# A helical minibinder on a bacterial protein-tyrosine-phosphatase

The surface that this binder covered on a bacterial protein-tyrosine-phosphatase was built mostly from loops. One loop presented a tryptophan and another a pair of adjacent tyrosines, while neighbouring helices supplied arginines and aspartates. The 77-residue minibinder lay across this patch with its second and third helices.

Target sequence: MTQKLLFVCLGNICRSPAAENIMNHLIARAGISDRFICDSAGTGGWHVGAPPDRRMRAAAKERGLDFVGSARQFEAMDLREFDLILAMDRDNYRNILALDPQGKFAHKVKMMCDYCETYPDKEVPDPYYGGADGFNYVIDLLFDACRGLLKSLS

Starting binder sequence: SRERRFYLAARASVAEWKAFTRRYATPEDAPYMLEALDEADRFIDRLYATRNYRMLREFVYHMKRQVNKRQAEILAQ

Co-folded model of the target and the binder:
């Protein structure tokens, strides 16, 4: 049975495509790609069609990863379509649930950092208006969270 | 119009944020931060030109929050 996972941030060019690509990397290394479908989306729509942020892709490349994707808007249909929805921060979480006023799908929506095993963060920081260290930190944090997520789903 | 005034104020804010960045950010971080602000200018222009005023306001508010947080961090060191 294939589980559908959706990673959600604001713009869908930094945090959520990184989480999607990292999770795909981990499930491929574990030989279980048939068990999961991963996607990402943004609560804001201003980057629709854009690949992952150039600065995020550069940080990933230093780790031997090619981040890919095309930004898209998070939609109410996603709440029905996906089994688990991972919000990067509290604003993302709130904006996802705003599309579900009856709370019908609230049980599907979790904070990404709830799965962190070693990082103390409660939210994945937005690296967009930061320096080089911010992009590296986000990738390392998301590796930790995705490893924890994979354990919880195994 | 109200939308045009908002747009012009947003462009002015980005210019002020660039000036702050050039003055106070480290040489290592400044290019990364300025790249984000250059992209913000282009996005603000696109949203205004396409009359997407709701998204323009949402984007500018979001940017103000992120910039204020980062500037406070820089000034605290």
């Amino acid at each position: 049975m294939t589980q559908k996972l959706l990673f959600v941030c604001l713009g869908n060019i930094c945090r959520s495509p990184a989480a999607e690509n990292i999770m795909n990397h981990l499930i491929a290394r574990a030989g279980i790609s048939d068990r999961f479908i991963c996607d990402s989306a943004g609560t804001g729509g201003w980057h629709v069609g854009a690949p992952p942020d150039r600065r995020m892709r550069a940080a990933a490349k230093e780790r031997g990863l090619d981040f890919v994707g095309s930004a898209r808007q998070f939609e109410a249909m996603d709440l029905r379509e996906f089994d688990l929805i991972l919000a990067m921060d509290r604003d993302n979480y709130r904006n996802i649930l705003a599309l579900d006023p009856q709370g019908k799908f609230a049980h599907k929506v979790k904070m990404m950092c709830d799965y962190c095993e070693t990082y103390p963060d409660k939210e994945v920081p937005d690296p967009y208006y930061g320096g080089a260290d911010g992009f590296n930190y986000v990738i390392d944090l998301l590796f930790d969270a995705c490893r924890g997520l994979l354990k919880s789903l195994s | 119009s109200r939308e045009r005034r908002f747009y012009l104020a947003a462009r002015a804010s980005v210019a002020e944020w660039k000036a702050f960045t050039r003055r106070y950010a480290t040489p290592e971080d400044a290019p990364y931060m300025l790249e984000a602000l250059d992209e913000a200018d282009r996005f603000i222009d696109r949203l205004y030109a396409t009359r997407n005023y709701r998204m323009l306001r949402e984007f500018v508010y979001h940017m103000k929050r992120q910039v204020n947080k980062r500037q406070a961090e820089i000034l605290a060191q």

All structures and outcomes described here were computed predictions, unverified by experiment. Each trial made one swap in the current lead, the best design up to that point, and was judged against it.

## Around the target's aromatic loops

The first trial made Q66R in helix 3, where the binder's Gln66 only grazed the target's Asp126 and Tyr129. Predicted binding after the swap was far better than that of the starting design, and the variant became the current lead. Arg66 formed a salt bridge with Asp126 and lay against target Leu10, Tyr128 and Tyr129. Arginine probably suited this mixed site because its long stem could cover nonpolar surface while its charged tip met the acid.

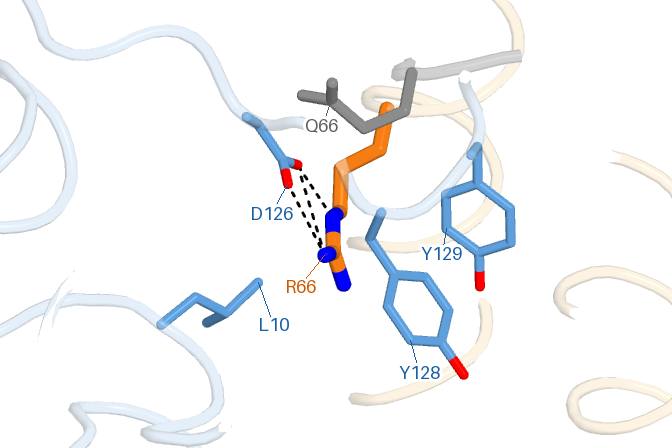
Q66R beside target Leu10, Asp126, Tyr128 and Tyr129, with the old side chain in gray, the new one in orange and target residues in blue. Each close-up shows one of several predicted models, with close polar atoms joined by dashes; the text counts only contacts that most of the models share.

F59M replaced a helix 3 phenylalanine that rested on the target's Trp46. With it in place, predicted binding stayed level, and the swap was not kept. Methionine touched the same tryptophan, suggesting that a flexible nonpolar chain could stand in for the ring.

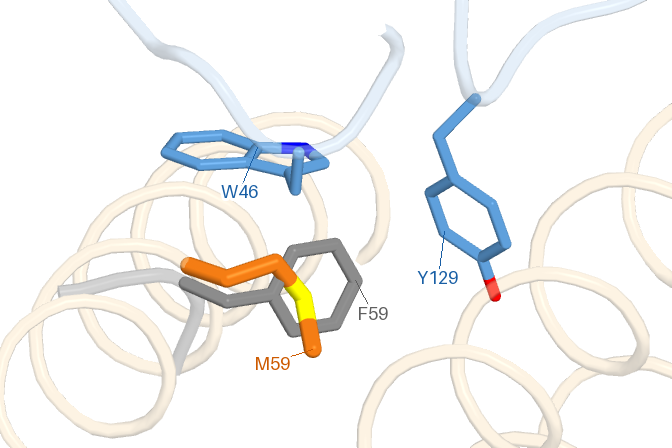
F59M with target Trp46 and Tyr129.

In helix 2, L37I changed a leucine in contact with the target's Tyr129. The variant's modelled bond with the target was weaker than the current lead's. Isoleucine still reached Tyr129, but nearby contacts shifted, and the binder's Met63 left that ring. Branching closer to the backbone may have made for a poorer fit.

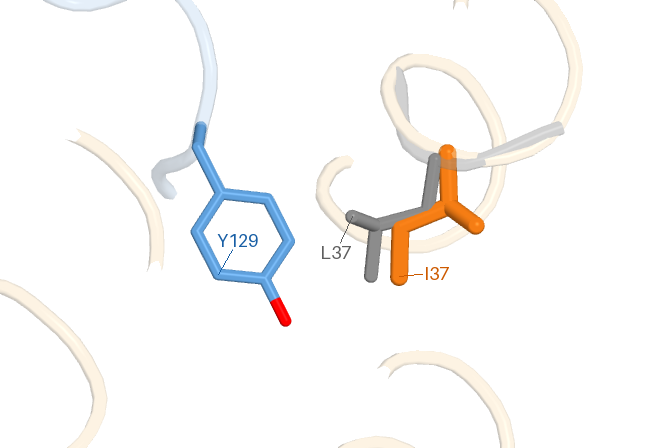
L37I beside target Tyr129.

E39F exchanged a helix 2 glutamate that only brushed the target's Tyr128. With this swap, the binder was predicted to underperform the current lead by a wide margin. The variant could not be placed reliably on the target, so there were no contacts to explain the loss.

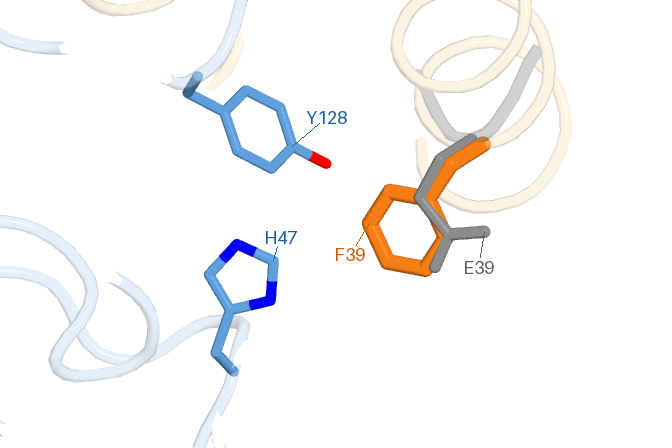
The E39F variant laid onto the earlier design's pose, near target Tyr128 and His47.

## Helix 2 and the loop before it

E28R reversed the charge of a binder loop residue that had no lasting contact with the target. The variant showed improved predicted binding and became the current lead, now carrying both Q66R and E28R. Arg28 made a salt bridge with the target's Asp133, and this added attraction was the likely source of the gain.

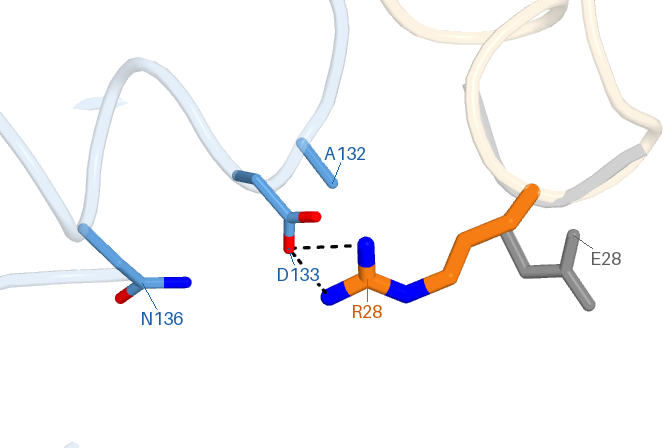
E28R with target Ala132, Asp133 and Asn136.

Y32N altered the binder's Tyr32, which spread over target Arg55, Gly131, Ala132 and Phe135 and made a backbone hydrogen bond to Arg55. Computed binding after the swap was worse than that of the current lead. Asparagine kept the hydrogen bond and the packing with Arg55 but reached none of the others. The large ring was apparently needed to span this stretch of surface.

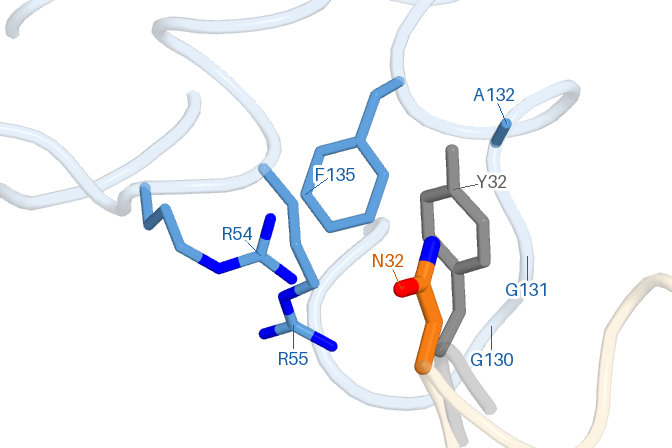
Y32N among target Arg55, Gly131, Ala132 and Phe135.

E35Q substituted an amide for the binder's Glu35, which formed a salt bridge with target Arg54 and leaned on Arg55. With it in place, predicted binding fell sharply. Glutamine still touched Arg55, but the salt bridge was gone. Since the two side chains are nearly the same size, the negative charge was probably what mattered beside these arginines.

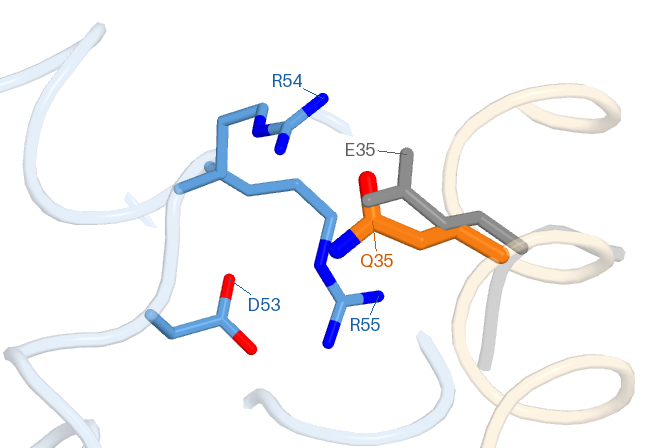
E35Q with target Asp53, Arg54 and Arg55.

A36Q lengthened the binder's Ala36, whose methyl group sat against target Tyr128 and Tyr129. In this variant, the modelled bond with the target was much weaker than in the current lead. Yet glutamine touched both tyrosines, hydrogen-bonded to their backbones and reached target Arg55. The cost appeared elsewhere: binder Tyr32 lost target Phe135, and binder Arg66 came near the like charge of target Arg15. The extra bulk seemed to disturb the interface more than the new bonds could repay.

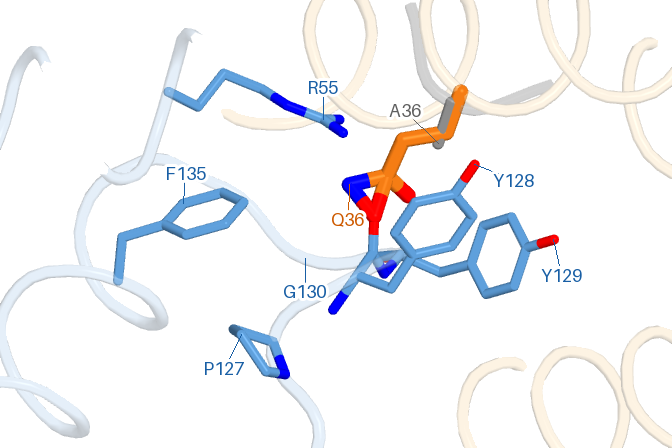
A36Q with target Arg55, Tyr128, Tyr129 and Phe135.

## Along helix 3

M55V shortened a binder methionine that lay over the target's Gly45 and Trp46. With valine there, the binder was predicted to match the current lead, which was left unchanged. Val55 kept Trp46 and gave up Gly45, implying that the glycine contact contributed little.

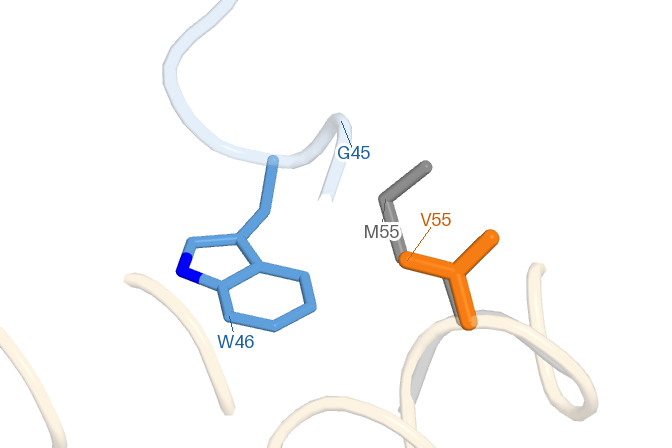
M55V beside target Gly45 and Trp46.

R65D reversed the charge of the binder's Arg65, the salt-bridge partner of target Asp91. The variant showed greatly reduced predicted binding. Asp65 found no stable partner, and its neighbour Arg66 lost contact with target Leu10 and Tyr128. An acid facing an acid had probably turned attraction into repulsion.

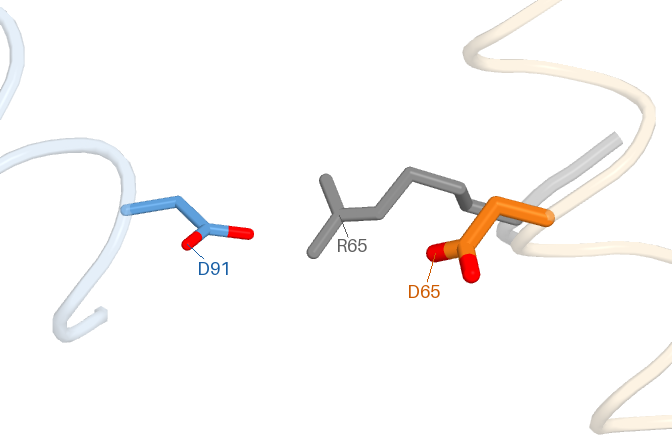
R65D with target Asp91.

V67P changed a binder valine that rested against the target's Tyr129. Predicted binding after the swap was far worse than that of the current lead. No dependable arrangement of the complex emerged. Proline lacks the backbone amide hydrogen that a helix relies on, so distortion of helix 3 was a plausible cause.

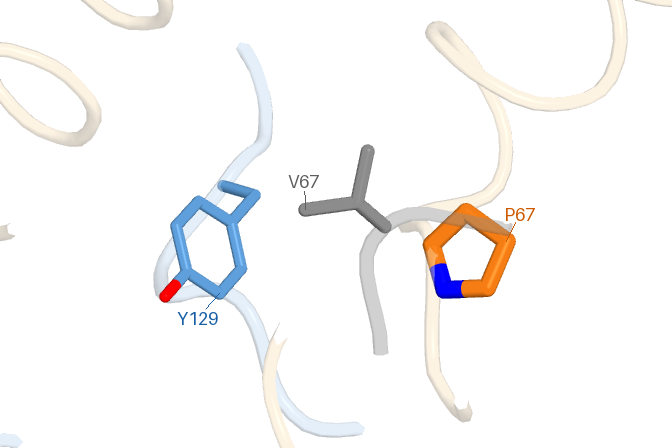
V67P near target Tyr129.

## Across the two-helix face

A36M returned to the binder alanine set against target Tyr128 and Tyr129. With methionine in place, computed binding fell steeply. Met36 touched both rings and target Arg55, but once again binder Tyr32 parted from target Phe135 and binder Arg66 approached target Arg15. That a nonpolar chain repeated glutamine's effects pointed to size rather than polarity.

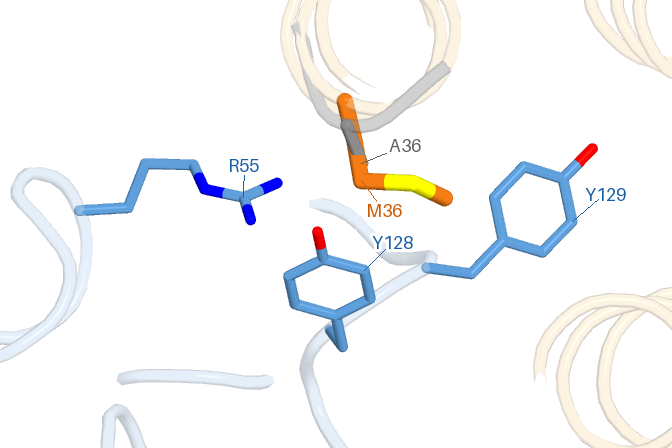
A36M with target Arg55, Tyr128 and Tyr129.

R66Q restored the starting residue where the binder's Arg66 paired with target Asp126 and covered Leu10, Tyr128 and Tyr129. The variant's predicted bond with the target was weaker than the current lead's. Glutamine held only Tyr129, supporting the view that arginine contributed through both charge and reach.

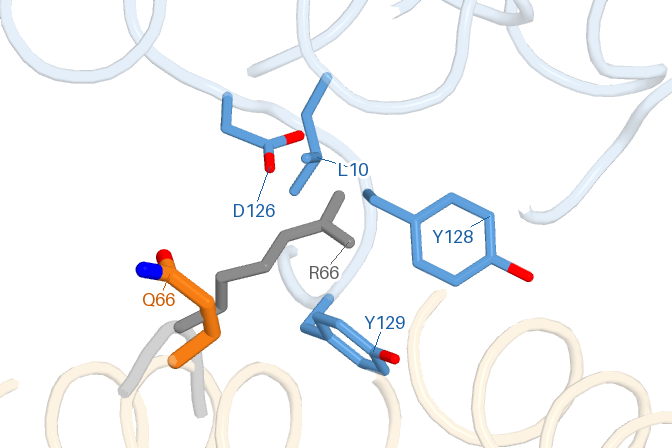
R66Q with target Leu10, Asp126, Tyr128 and Tyr129.

F59Y added a hydroxyl to the binder ring that lay on the target's Trp46. With it, the binder was expected to underperform the current lead. Tyr59 still met Trp46, and the contacts offered no explanation. Given that methionine had been tolerated, the position may simply have preferred a nonpolar side chain.

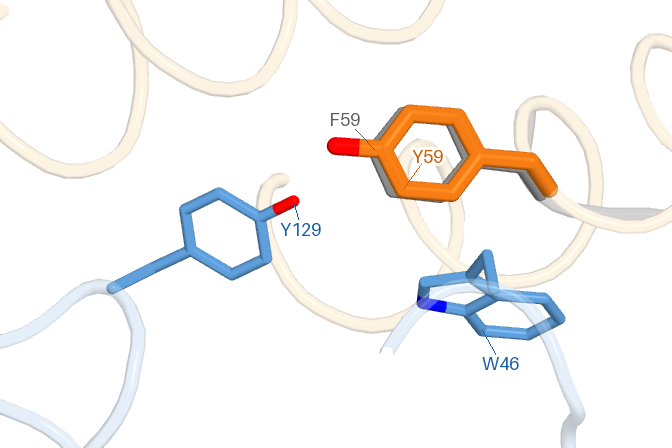
F59Y with target Trp46 and Tyr129.

D29E extended the binder's Asp29, which touched target Gly131 and hydrogen-bonded to the backbone of Ala132. The variant showed much reduced predicted binding. Glutamate stayed against Gly131 but lost the hydrogen bond, and contacts along binder helix 3 shifted too. With the charge unchanged, the extra methylene had probably carried the carboxylate out of position.

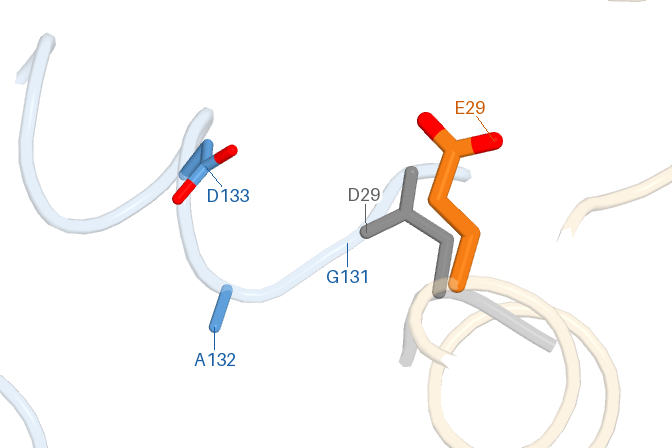
D29E beside target Gly131, Ala132 and Asp133.

A36F put a ring in place of the binder methyl group facing target Tyr128 and Tyr129. Modelled binding after the swap was far worse than that of the current lead. Phe36 contacted both tyrosines, and binder Glu39 gained a salt bridge with target Arg55, but the binder's Met63 and Arg66 both lost Tyr129. Polar, flexible nonpolar and aromatic replacements had now fared alike, suggesting room for only a small residue.

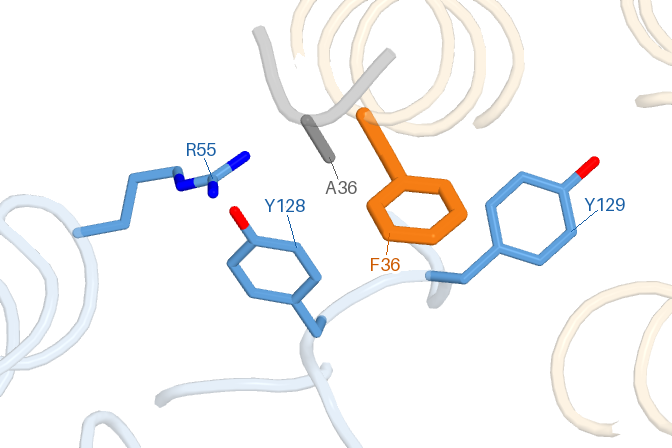
A36F with target Arg55, Tyr128 and Tyr129.

R66H exchanged the binder arginine that engaged target Asp126, Leu10, Tyr128 and Tyr129. In this variant, the computed bond with the target was far weaker than in the current lead. Histidine retained only Tyr129. Being shorter and mostly uncharged at neutral pH, it presumably lacked the same qualities as glutamine.

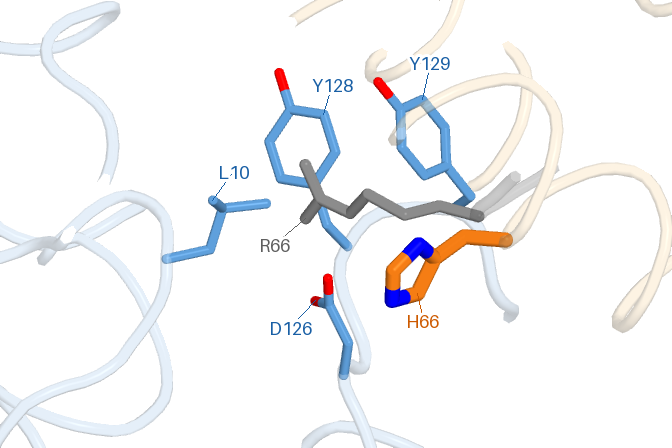
R66H with target Leu10, Asp126, Tyr128 and Tyr129.

F43I changed a helix 2 phenylalanine that, in the current lead, touched the target's His47. With isoleucine in place, the binder was predicted to outperform that lead, and the swap was kept. Ile43 settled against target Trp46 instead, and the binder's Arg46 gained a hydrogen bond to that tryptophan's backbone. The smaller side chain may have let the helix sit more snugly against the loop.

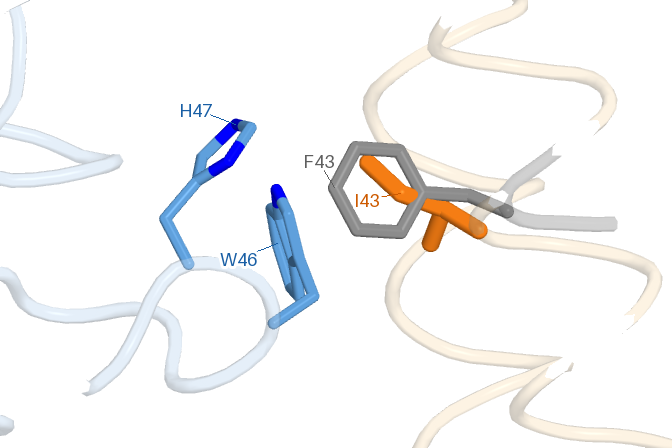
F43I beside target Trp46 and His47.

## The interface as a whole

The best design of the series carried Q66R, E28R and F43I. Its predicted binding was far better than that of the starting design, and its interface was modelled with confidence.

Final binder sequence: SRERRFYLAARASVAEWKAFTRRYATPRDAPYMLEALDEADRIIDRLYATRNYRMLREFVYHMKRRVNKRQAEILAQ

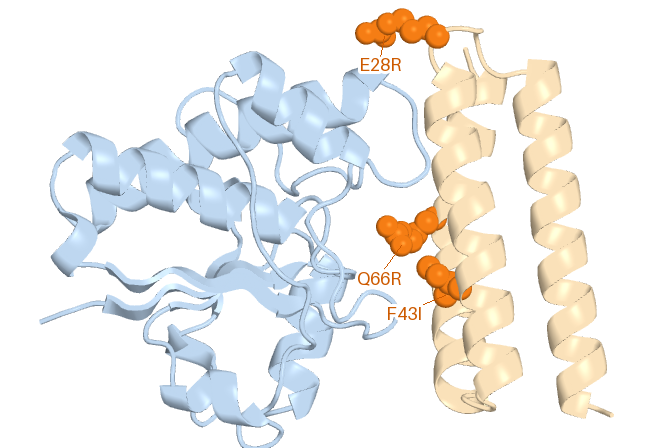
The whole final complex, with the target in pale blue, the binder in pale orange and the side chains that differ from the start as orange spheres.

The predictions favored a binder that covered the target's aromatic residues with well-fitted nonpolar side chains. At target Tyr128 and Tyr129, this meant a small alanine at binder position 36, with binder Leu37 and Val67 against Tyr129 and the broad ring of binder Tyr32 spanning the adjacent surface. At target Trp46, the binder fared better with isoleucine than phenylalanine at 43, and tolerated methionine or valine at 55 and phenylalanine or methionine at 59.

Around that packing, the predictions favored complementary charges: binder arginines at 28, 65 and 66 for target Asp133, Asp91 and Asp126 respectively, and a binder glutamate at 35 for target Arg54. At binder position 29, they preferred the short aspartate that hydrogen-bonded to the target's backbone.

The binder changes to avoid, by the same predictions, were added bulk at 36, phenylalanine at 39, proline within helix 3, a short side chain at 32 and the loss of any of those salt bridges. Even conservative swaps carried a modelled cost, including glutamate at 29, isoleucine at 37 and tyrosine at 59.